The starting design is an 89-residue minibinder that lays its third and fourth helices against a MoaD/ThiS family protein from Candidatus Thorarchaeota. All structures and outcomes here are computed predictions, and real binding may differ.

Target sequence: MRVTLLFRGPLAKKFKEGIIEVELDNNANLLDLLSIVIEREGNVRDVWSSPEMIDRDALILCNGIDIGLSRGLDTKMTEGDVIMVLPLIHGG

Starting design: MSEKEYKEYLKEMDELFDKAIKILDKNPDSLSKKDFDLLASLFDDLINKYGKDKKSKAKIYADIGKKAADELSDKAYNLLSPVMYFLKQ

Computed backbone of the complex, before any changes:
Amino acid sequence: MRVTLLFRGPLAKKFKEGIIEVELDNNANLLDLLSIVIEREGNVRDVWSSPEMIDRDALILCNGIDIGLSRGLDTKMTEGDVIMVLPLIHGG
Amino acid sequence: MSEKEYKEYLKEMDELFDKAIKILDKNPDSLSKKDFDLLASLFDDLINKYGKDKKSKAKIYADIGKKAADELSDKAYNLLSPVMYFLKQ
Repeated sequence: MRVTLLFRGPLAKKFKEGIIEVELDNNANLLDLLSIVIEREGNVRDVWSSPEMIDRDALILCNGIDIGLSRGLDTKMTEGDVIMVLPLIHGG
Repeated sequence: MSEKEYKEYLKEMDELFDKAIKILDKNPDSLSKKDFDLLASLFDDLINKYGKDKKSKAKIYADIGKKAADELSDKAYNLLSPVMYFLKQ
């Protein structure tokens, strides 16, 4: 399945206008998505070494809804999902 | 919330952002404690006025985050984000 990750705020400039499209296995969750992005994107990996650090430092919305209202990082991904990452703090 | 209440919420959100932008624009590199506390109070008041439970407060918080990302300059966003982090806790 295909999902879109949007980085908003100042980090958007580092990632092709902050848009990353990812092809996932049909059973993938948000943890899987963020792990793939960290592994593939050096600019993301430089700031966050794990999905848990992203969730600590940013507001994460799945189709406009805070993942805390769902299953957090265990939230299942579906075709066409738009994941928005809104960093609220920067490391250091 | 009712259609009437939702329209009032949207109007108050817009008015709050207009005020917030003025505060953010006059600060060069970081918010003074006075301006930090003012912004935190303004957003907290909106969240508590229209948020009646944990779920609705979280939705309003997310609305604030999205509007900030959509409408603020990078500089203004970076000035506001510590306030938003404080409010999330």

Helix 3 covers the target's Leu59, Leu61 and Leu69, and its Asp70 forms a salt bridge with target Arg8. Helix 4 lies along two target loops, with binder Asp74 and Tyr77 against the target's Pro10, and binder Ser81, Met84 and Tyr85 around the target's Leu88. Each new design is made from the best so far, the incumbent, and compared with it.

What happens with Lys55Ile and Tyr85Arg? The pair is expected to hurt badly. Binder Lys55 only grazes target Leu69, while Tyr85 rests on the target's Leu88 and Ile89. Losing that ring may matter, but the new design cannot be placed reliably, so there are no contacts to explain the drop.

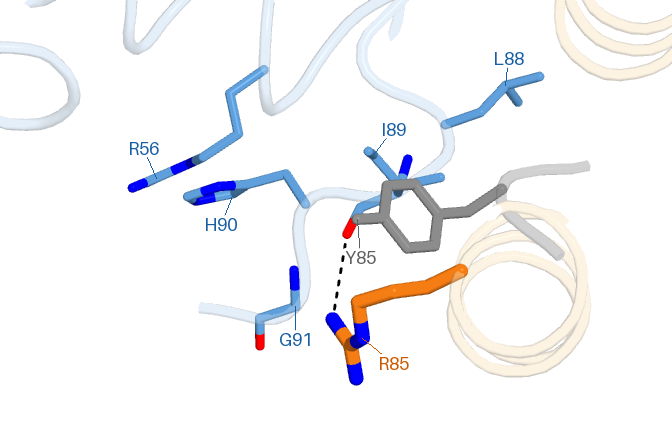
Tyr85Arg near target Leu88 and Ile89, with the old side chain in gray, the new one in orange and target residues in blue. Only one of the repeated predictions is pictured each time, with dashes for its possible hydrogen bonds; the description keeps to bonds found in a majority of the models.

What if Tyr85Arg comes with Asp74Val instead? This is expected to hurt. Arg85 still leans on target Leu88 and adds backbone hydrogen bonds, but leaves target Ile89. Val74 keeps touching target Pro10 without the salt bridge that aspartate makes to target Lys13. Either replacement could be responsible.

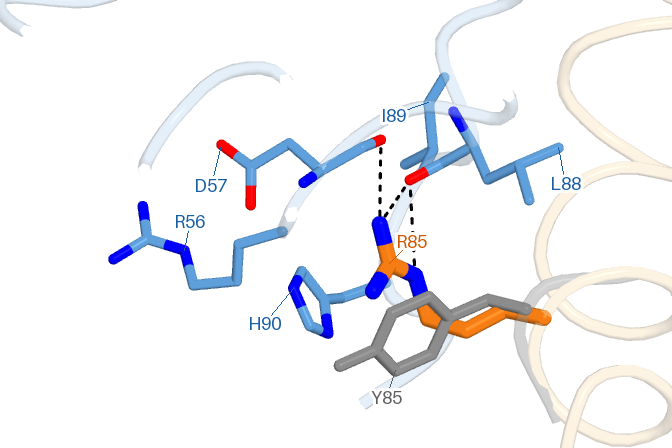
Tyr85Arg beside the target's Asp57, Leu88, Ile89 and His90.

How do Tyr61Met and Tyr85Phe fare? They are expected to help, and this design becomes the incumbent. Phe85 covers the target's Leu88 and Ile89 as tyrosine does, suggesting that this greasy patch has no need of the hydroxyl. Binder Lys88 also settles against target Leu88. On helix 3, Met61 makes less contact with target Leu59 than tyrosine, so its contribution is unclear.

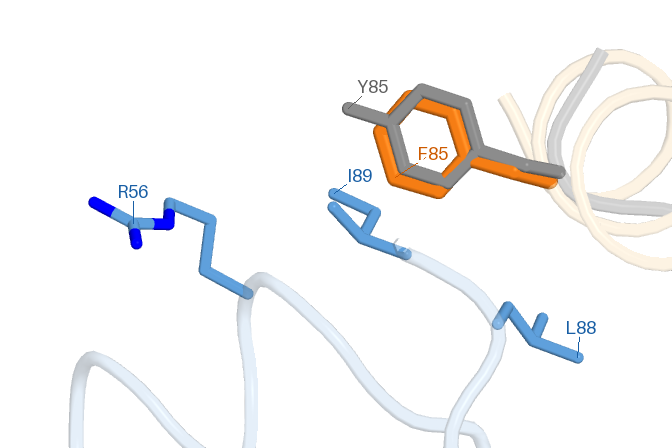
Tyr85Phe with the target's Arg56, Leu88 and Ile89.

What comes of Lys66Ala with Lys88Leu? These replacements are expected to hurt severely, leaving no dependable binding pose. In the incumbent, Lys66 lies across the target's Leu61 and Met84, and Lys88 across the target's Leu59 and Leu88. Lysine's long carbon chain is useful for packing, and a short alanine or branched leucine may lack its reach.

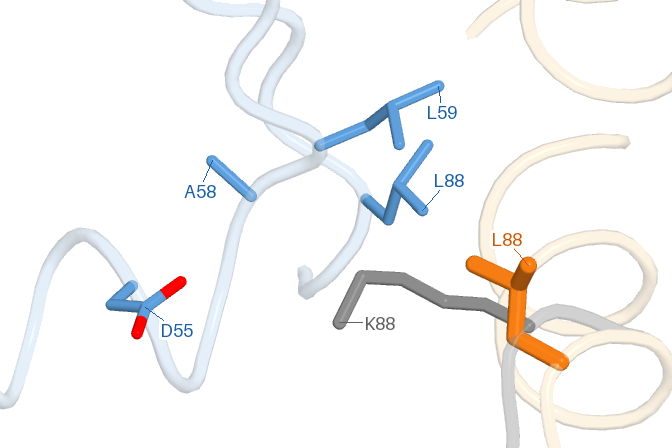
Lys88Leu, laid onto the earlier design's pose, near target Leu59 and Leu88.

And Met61Tyr with Ser81Asn? The combination is expected to hurt a great deal, and the binder's placement becomes uncertain. Tyr61 merely restores a starting residue beside target Leu59, so suspicion falls on position 81 in helix 4. Serine sits against target Leu88 there, and asparagine may be too large for the space.

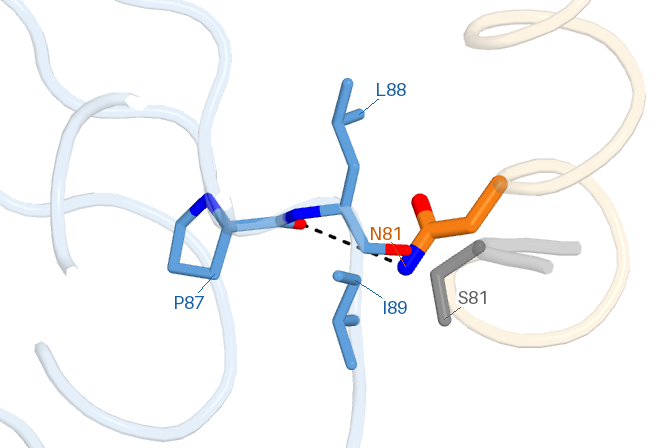
Ser81Asn next to the target's Pro87, Leu88 and Ile89.

What do Phe85Ser and Lys88Met do at the end of helix 4? They are expected to hurt sharply, and no convincing complex emerges. A small polar serine probably cannot replace the ring covering the target's Leu88 and Ile89, though changing the lysine that lies on target Leu59 may add to the damage.

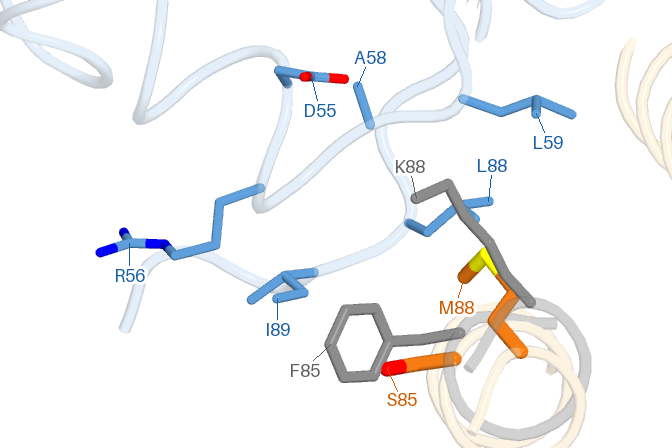
Phe85Ser and Lys88Met, laid onto the earlier design's pose, near target Leu59, Leu88 and Ile89.

What about a pair of isoleucines, Lys66Ile and Asp74Ile? Together they are expected to help, and both pass into the new incumbent. Ile66 stays on target Leu61, plausibly a good nonpolar match, although it no longer reaches target Met84. Ile74 still touches target Lys13 but gives up the salt bridge and the contact with target Pro10. Binder Ala69 gains a backbone hydrogen bond to target Arg8. Neither replacement can take the credit alone.

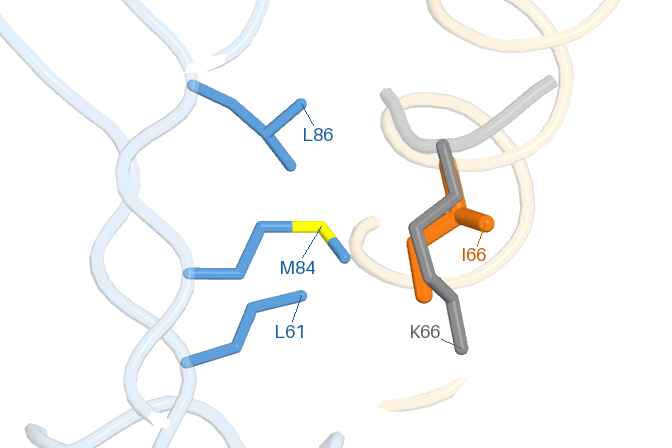
Lys66Ile among the target's Leu61, Met84 and Leu86.

Where do Pro82Ala and Lys88Arg lead? They are expected to make little difference, so the incumbent stays. Binder position 82 only brushes target Leu88 either way. Arg88 remains on target Leu59 and adds hydrogen bonds to the target backbone at Asp55, Arg56 and Ala58, with no net benefit to the design.

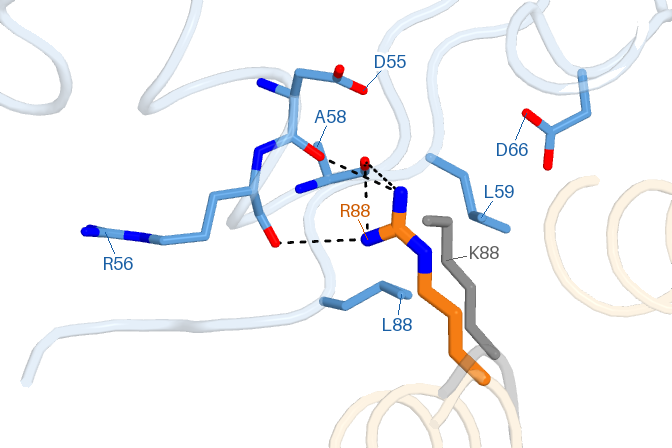
Lys88Arg beside target Asp55, Arg56, Ala58 and Leu59.

How does helix 3 respond to Lys55Trp and Met61Trp? The tryptophans are expected to hurt greatly, and the binder no longer has a trustworthy pose. The residues they replace only skim the target's Leu69 and Leu59. Light contact need not mean room for a large rigid ring, so bulk is one possible cause.

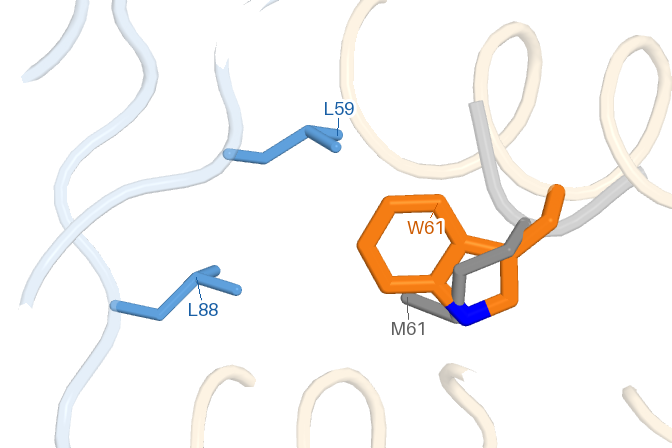
Met61Trp near the target's Leu59 and Leu88.

What is the effect of Gly65Ala with Lys88Met? This pairing is expected to hurt. Ala65 makes only faint contact with the target's Leu59 and Leu86, while Met88 keeps target Leu59 and adds target Leu88. The visible loss lies elsewhere: binder Ala69 gives up its packing and hydrogen bond with target Arg8, perhaps because helix 3 shifts.

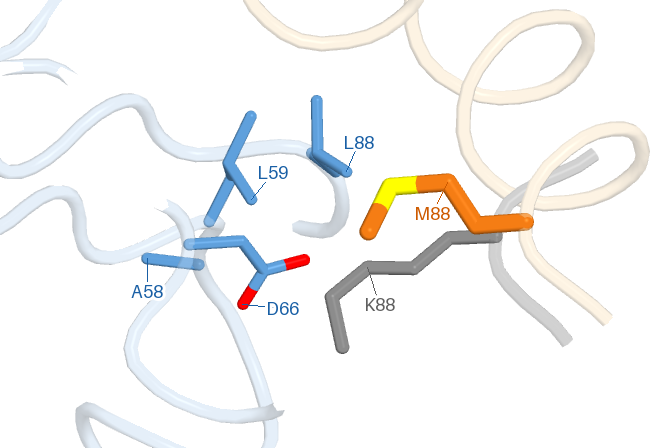
Lys88Met with target Leu59 and Leu88.

How about Ile66Asp and Phe85Ile? They are expected to hurt substantially. Asp66 trades packing on target Leu61 for a salt bridge with target Arg8, and Ile85 holds target Leu88 but misses target Ile89. Binder Ala58 also leaves target Leu69. The new charge pair apparently cannot repay the lost hydrophobic coverage.

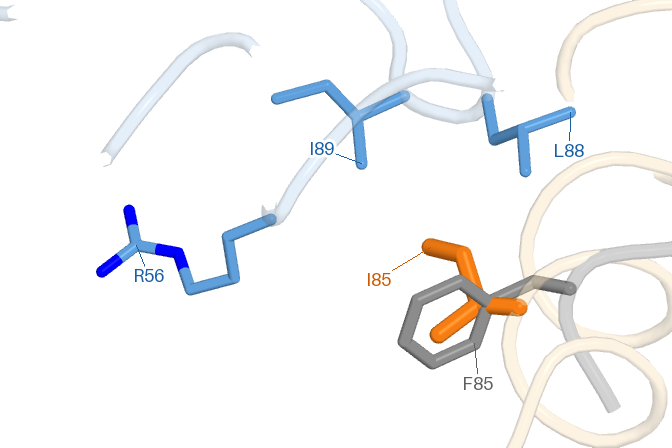
Phe85Ile beside the target's Arg56, Leu88 and Ile89.

What if Ala69Tyr adds a tyrosine to helix 3 while Tyr77Ile removes one from helix 4? The exchange is expected to hurt badly. Tyr69 spreads over the target's Arg8, Gly9, Leu86 and Pro87, even taking over Tyr77's hydrogen bond to the target backbone at Pro87. Ile77 is left just grazing target His90. It seems that supplying this bond from another position is no substitute for the original arrangement.

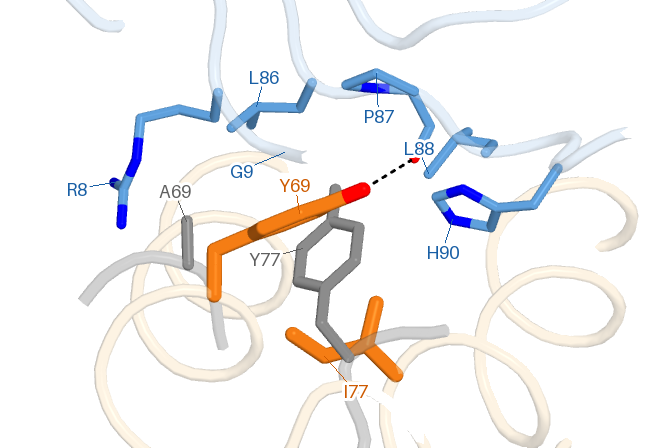
Ala69Tyr and Tyr77Ile around target Arg8, Gly9, Leu86, Pro87 and His90.

What follows from Ala69Ile with Lys88Arg? These are expected to hurt heavily. Ile69 reaches the target's Gly9 and Leu86 but loses the backbone hydrogen bond to target Arg8. Arg88 again bonds to the target backbone and adds a salt bridge with target Asp55. Since that arginine is tolerated alongside Pro82Ala, the bulkier residue at 69 is the likelier cause.

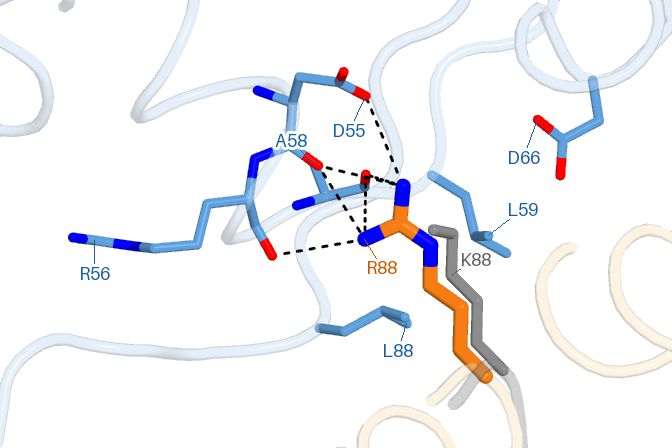
Lys88Arg near the target's Asp55, Arg56, Ala58 and Leu59.

How does Gly65Ala fare with Ile74Asp? The two are expected to help, giving a new incumbent. Alanine's methyl group now rests on target Leu86, which glycine hardly reaches, and alanine generally favors a helix too. The restored Asp74 meets target Pro10, as does binder Asn78, without remaking the salt bridge to target Lys13. Binder Ala69 loses its hydrogen bond to target Arg8, so that bond looks dispensable. The earlier setback with Gly65Ala may therefore owe more to the residues accompanying it.

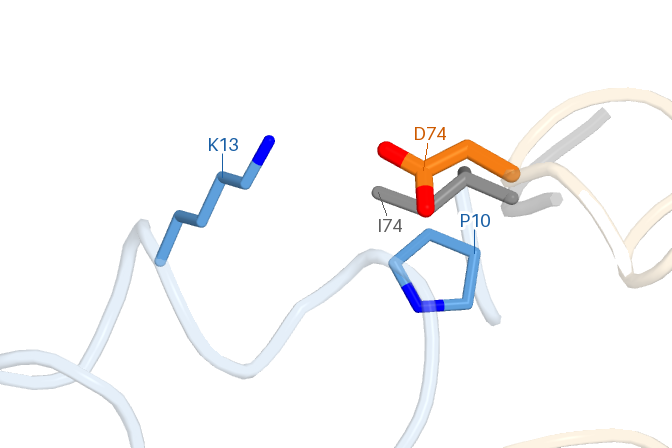
Ile74Asp with the target's Pro10 and Lys13.

What do the charged replacements Asn78Asp and Phe85Arg bring? They are expected to leave things about level, and neither is kept. Asp78 loosens the contact with target Pro10. Arg85 still covers the target's Leu88 and Ile89, presumably using its carbon chain in place of the ring, and bonds to the backbone of target Arg56.

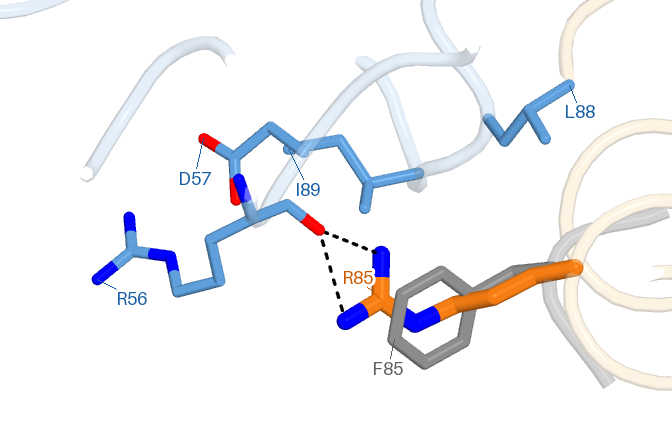
Phe85Arg beside target Arg56, Asp57, Leu88 and Ile89.

And Phe85Arg together with Lys55Ile? No real change is expected, so the incumbent stands. Ile55 lies on target Leu69 as lysine does, and Arg85 keeps target Leu88 and bonds to the backbone of target Arg56. The same two residues are very costly in the starting design, which shows how much a replacement can depend on the rest of the binder.

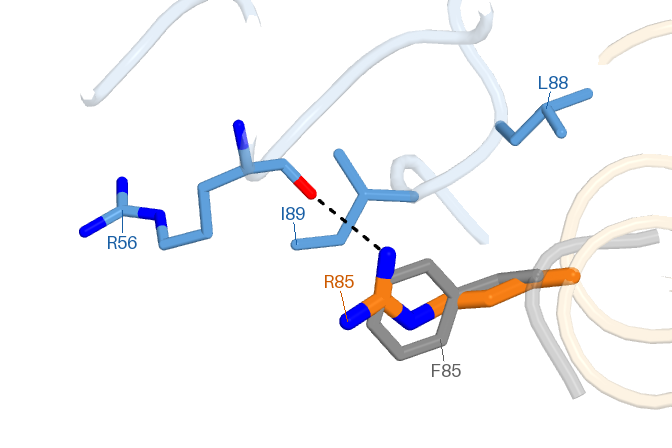
Phe85Arg with the target's Arg56, Leu88 and Ile89.

What happens with Tyr77Arg and Lys88Ile? They are expected to hurt severely, with no reliable pose remaining. Tyr77 lies over the target's Gly9 and Pro10 while bonding to the backbone of target Pro87, a double role that flexible arginine probably fills poorly. Replacing the lysine against the target's Leu59 and Leu88 could also contribute.

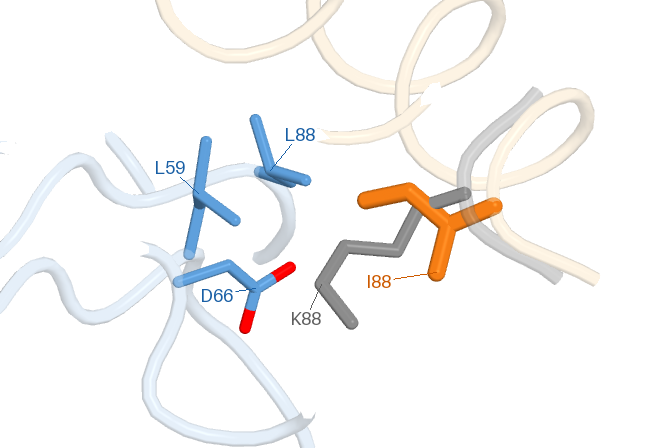
Lys88Ile, laid onto the earlier design's pose, near target Leu59, Asp66 and Leu88.

Where do Ala65Ser and Phe85Gly take the design? The pair is expected to hurt a lot. Polar Ser65 only skims target Leu86, and Gly85, with no side chain, loses target Ile89 and scarcely reaches target Leu88. Both give up nonpolar packing, and glycine may also loosen helix 4.

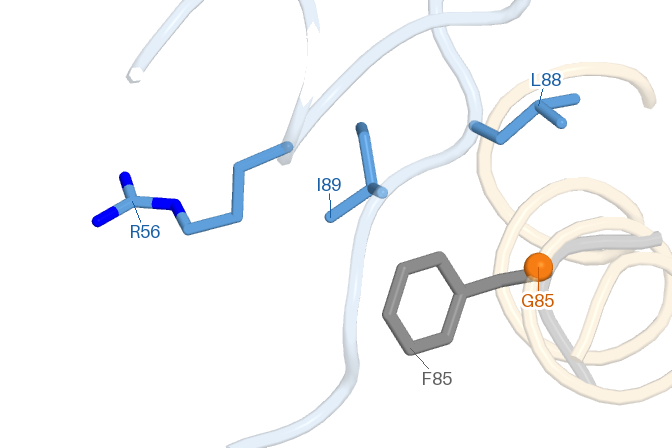
Phe85Gly near the target's Arg56, Leu88 and Ile89.

What about Ala65Gly with Ala69Leu? Moving bulk along helix 3 this way is expected to hurt. Leu69 picks up target Leu86 as Gly65 lets go of it, but binder Asp70 loses its salt bridge to target Arg8. Binder Ala58 and Ala62 also come off the target's Leu69 and Leu61, suggesting that the helix sits less well along its length.

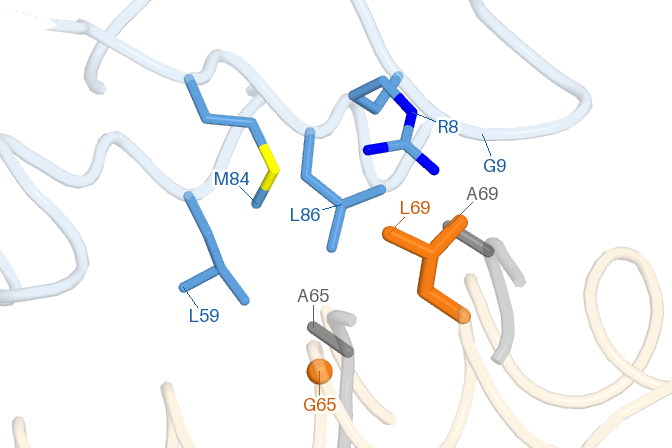
Ala65Gly and Ala69Leu among target Arg8, Gly9, Leu59 and Leu86.

The best design overall is the incumbent produced by Gly65Ala and Ile74Asp. It differs from the start by Tyr61Met, Gly65Ala, Lys66Ile and Tyr85Phe, which together are expected to help greatly, and its interface is predicted with confidence.

Final design: MSEKEYKEYLKEMDELFDKAIKILDKNPDSLSKKDFDLLASLFDDLINKYGKDKKSKAKIMADIAIKAADELSDKAYNLLSPVMFFLKQ

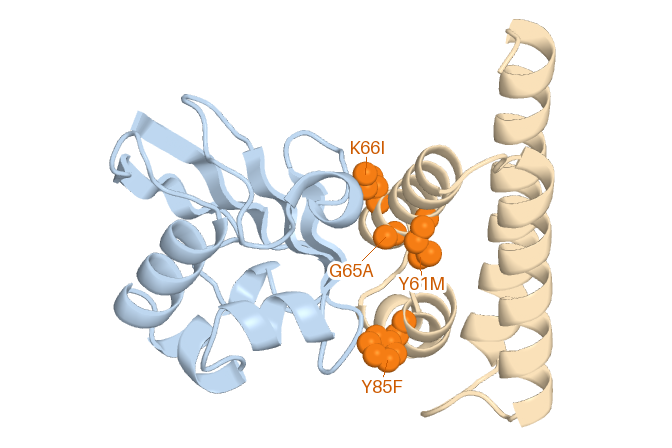
The whole final complex, with the target in pale blue, the binder in pale orange and side chains that differ from the start as orange spheres.

The predictions favor a binder that fits closely over this target's exposed leucines, although paired replacements make each position's role an inference. On helix 3, that means alanines at 58, 62 and 65 against the target's Leu69, Leu61 and Leu86, a nonpolar Ile66 on target Leu61, and a small Ala69 beside the Asp70 salt bridge to target Arg8. On helix 4, they favor Tyr77 over the target's Gly9 and Pro10, supported by Asp74 and Asn78, and a small Ser81 with Met84 and Phe85 around target Leu88. Binder position 85 appears to need a ring or a long side chain, with arginine tolerated in some settings, and position 88 suits lysine or arginine.

The predictions argue against enlarging binder Ala69 or Ser81, replacing Tyr77, shrinking Phe85, putting alanine or aspartate at 66, making 88 hydrophobic, or placing tryptophans at both 55 and 61. Extra hydrogen bonds and salt bridges are not expected to make up for lost packing on this surface.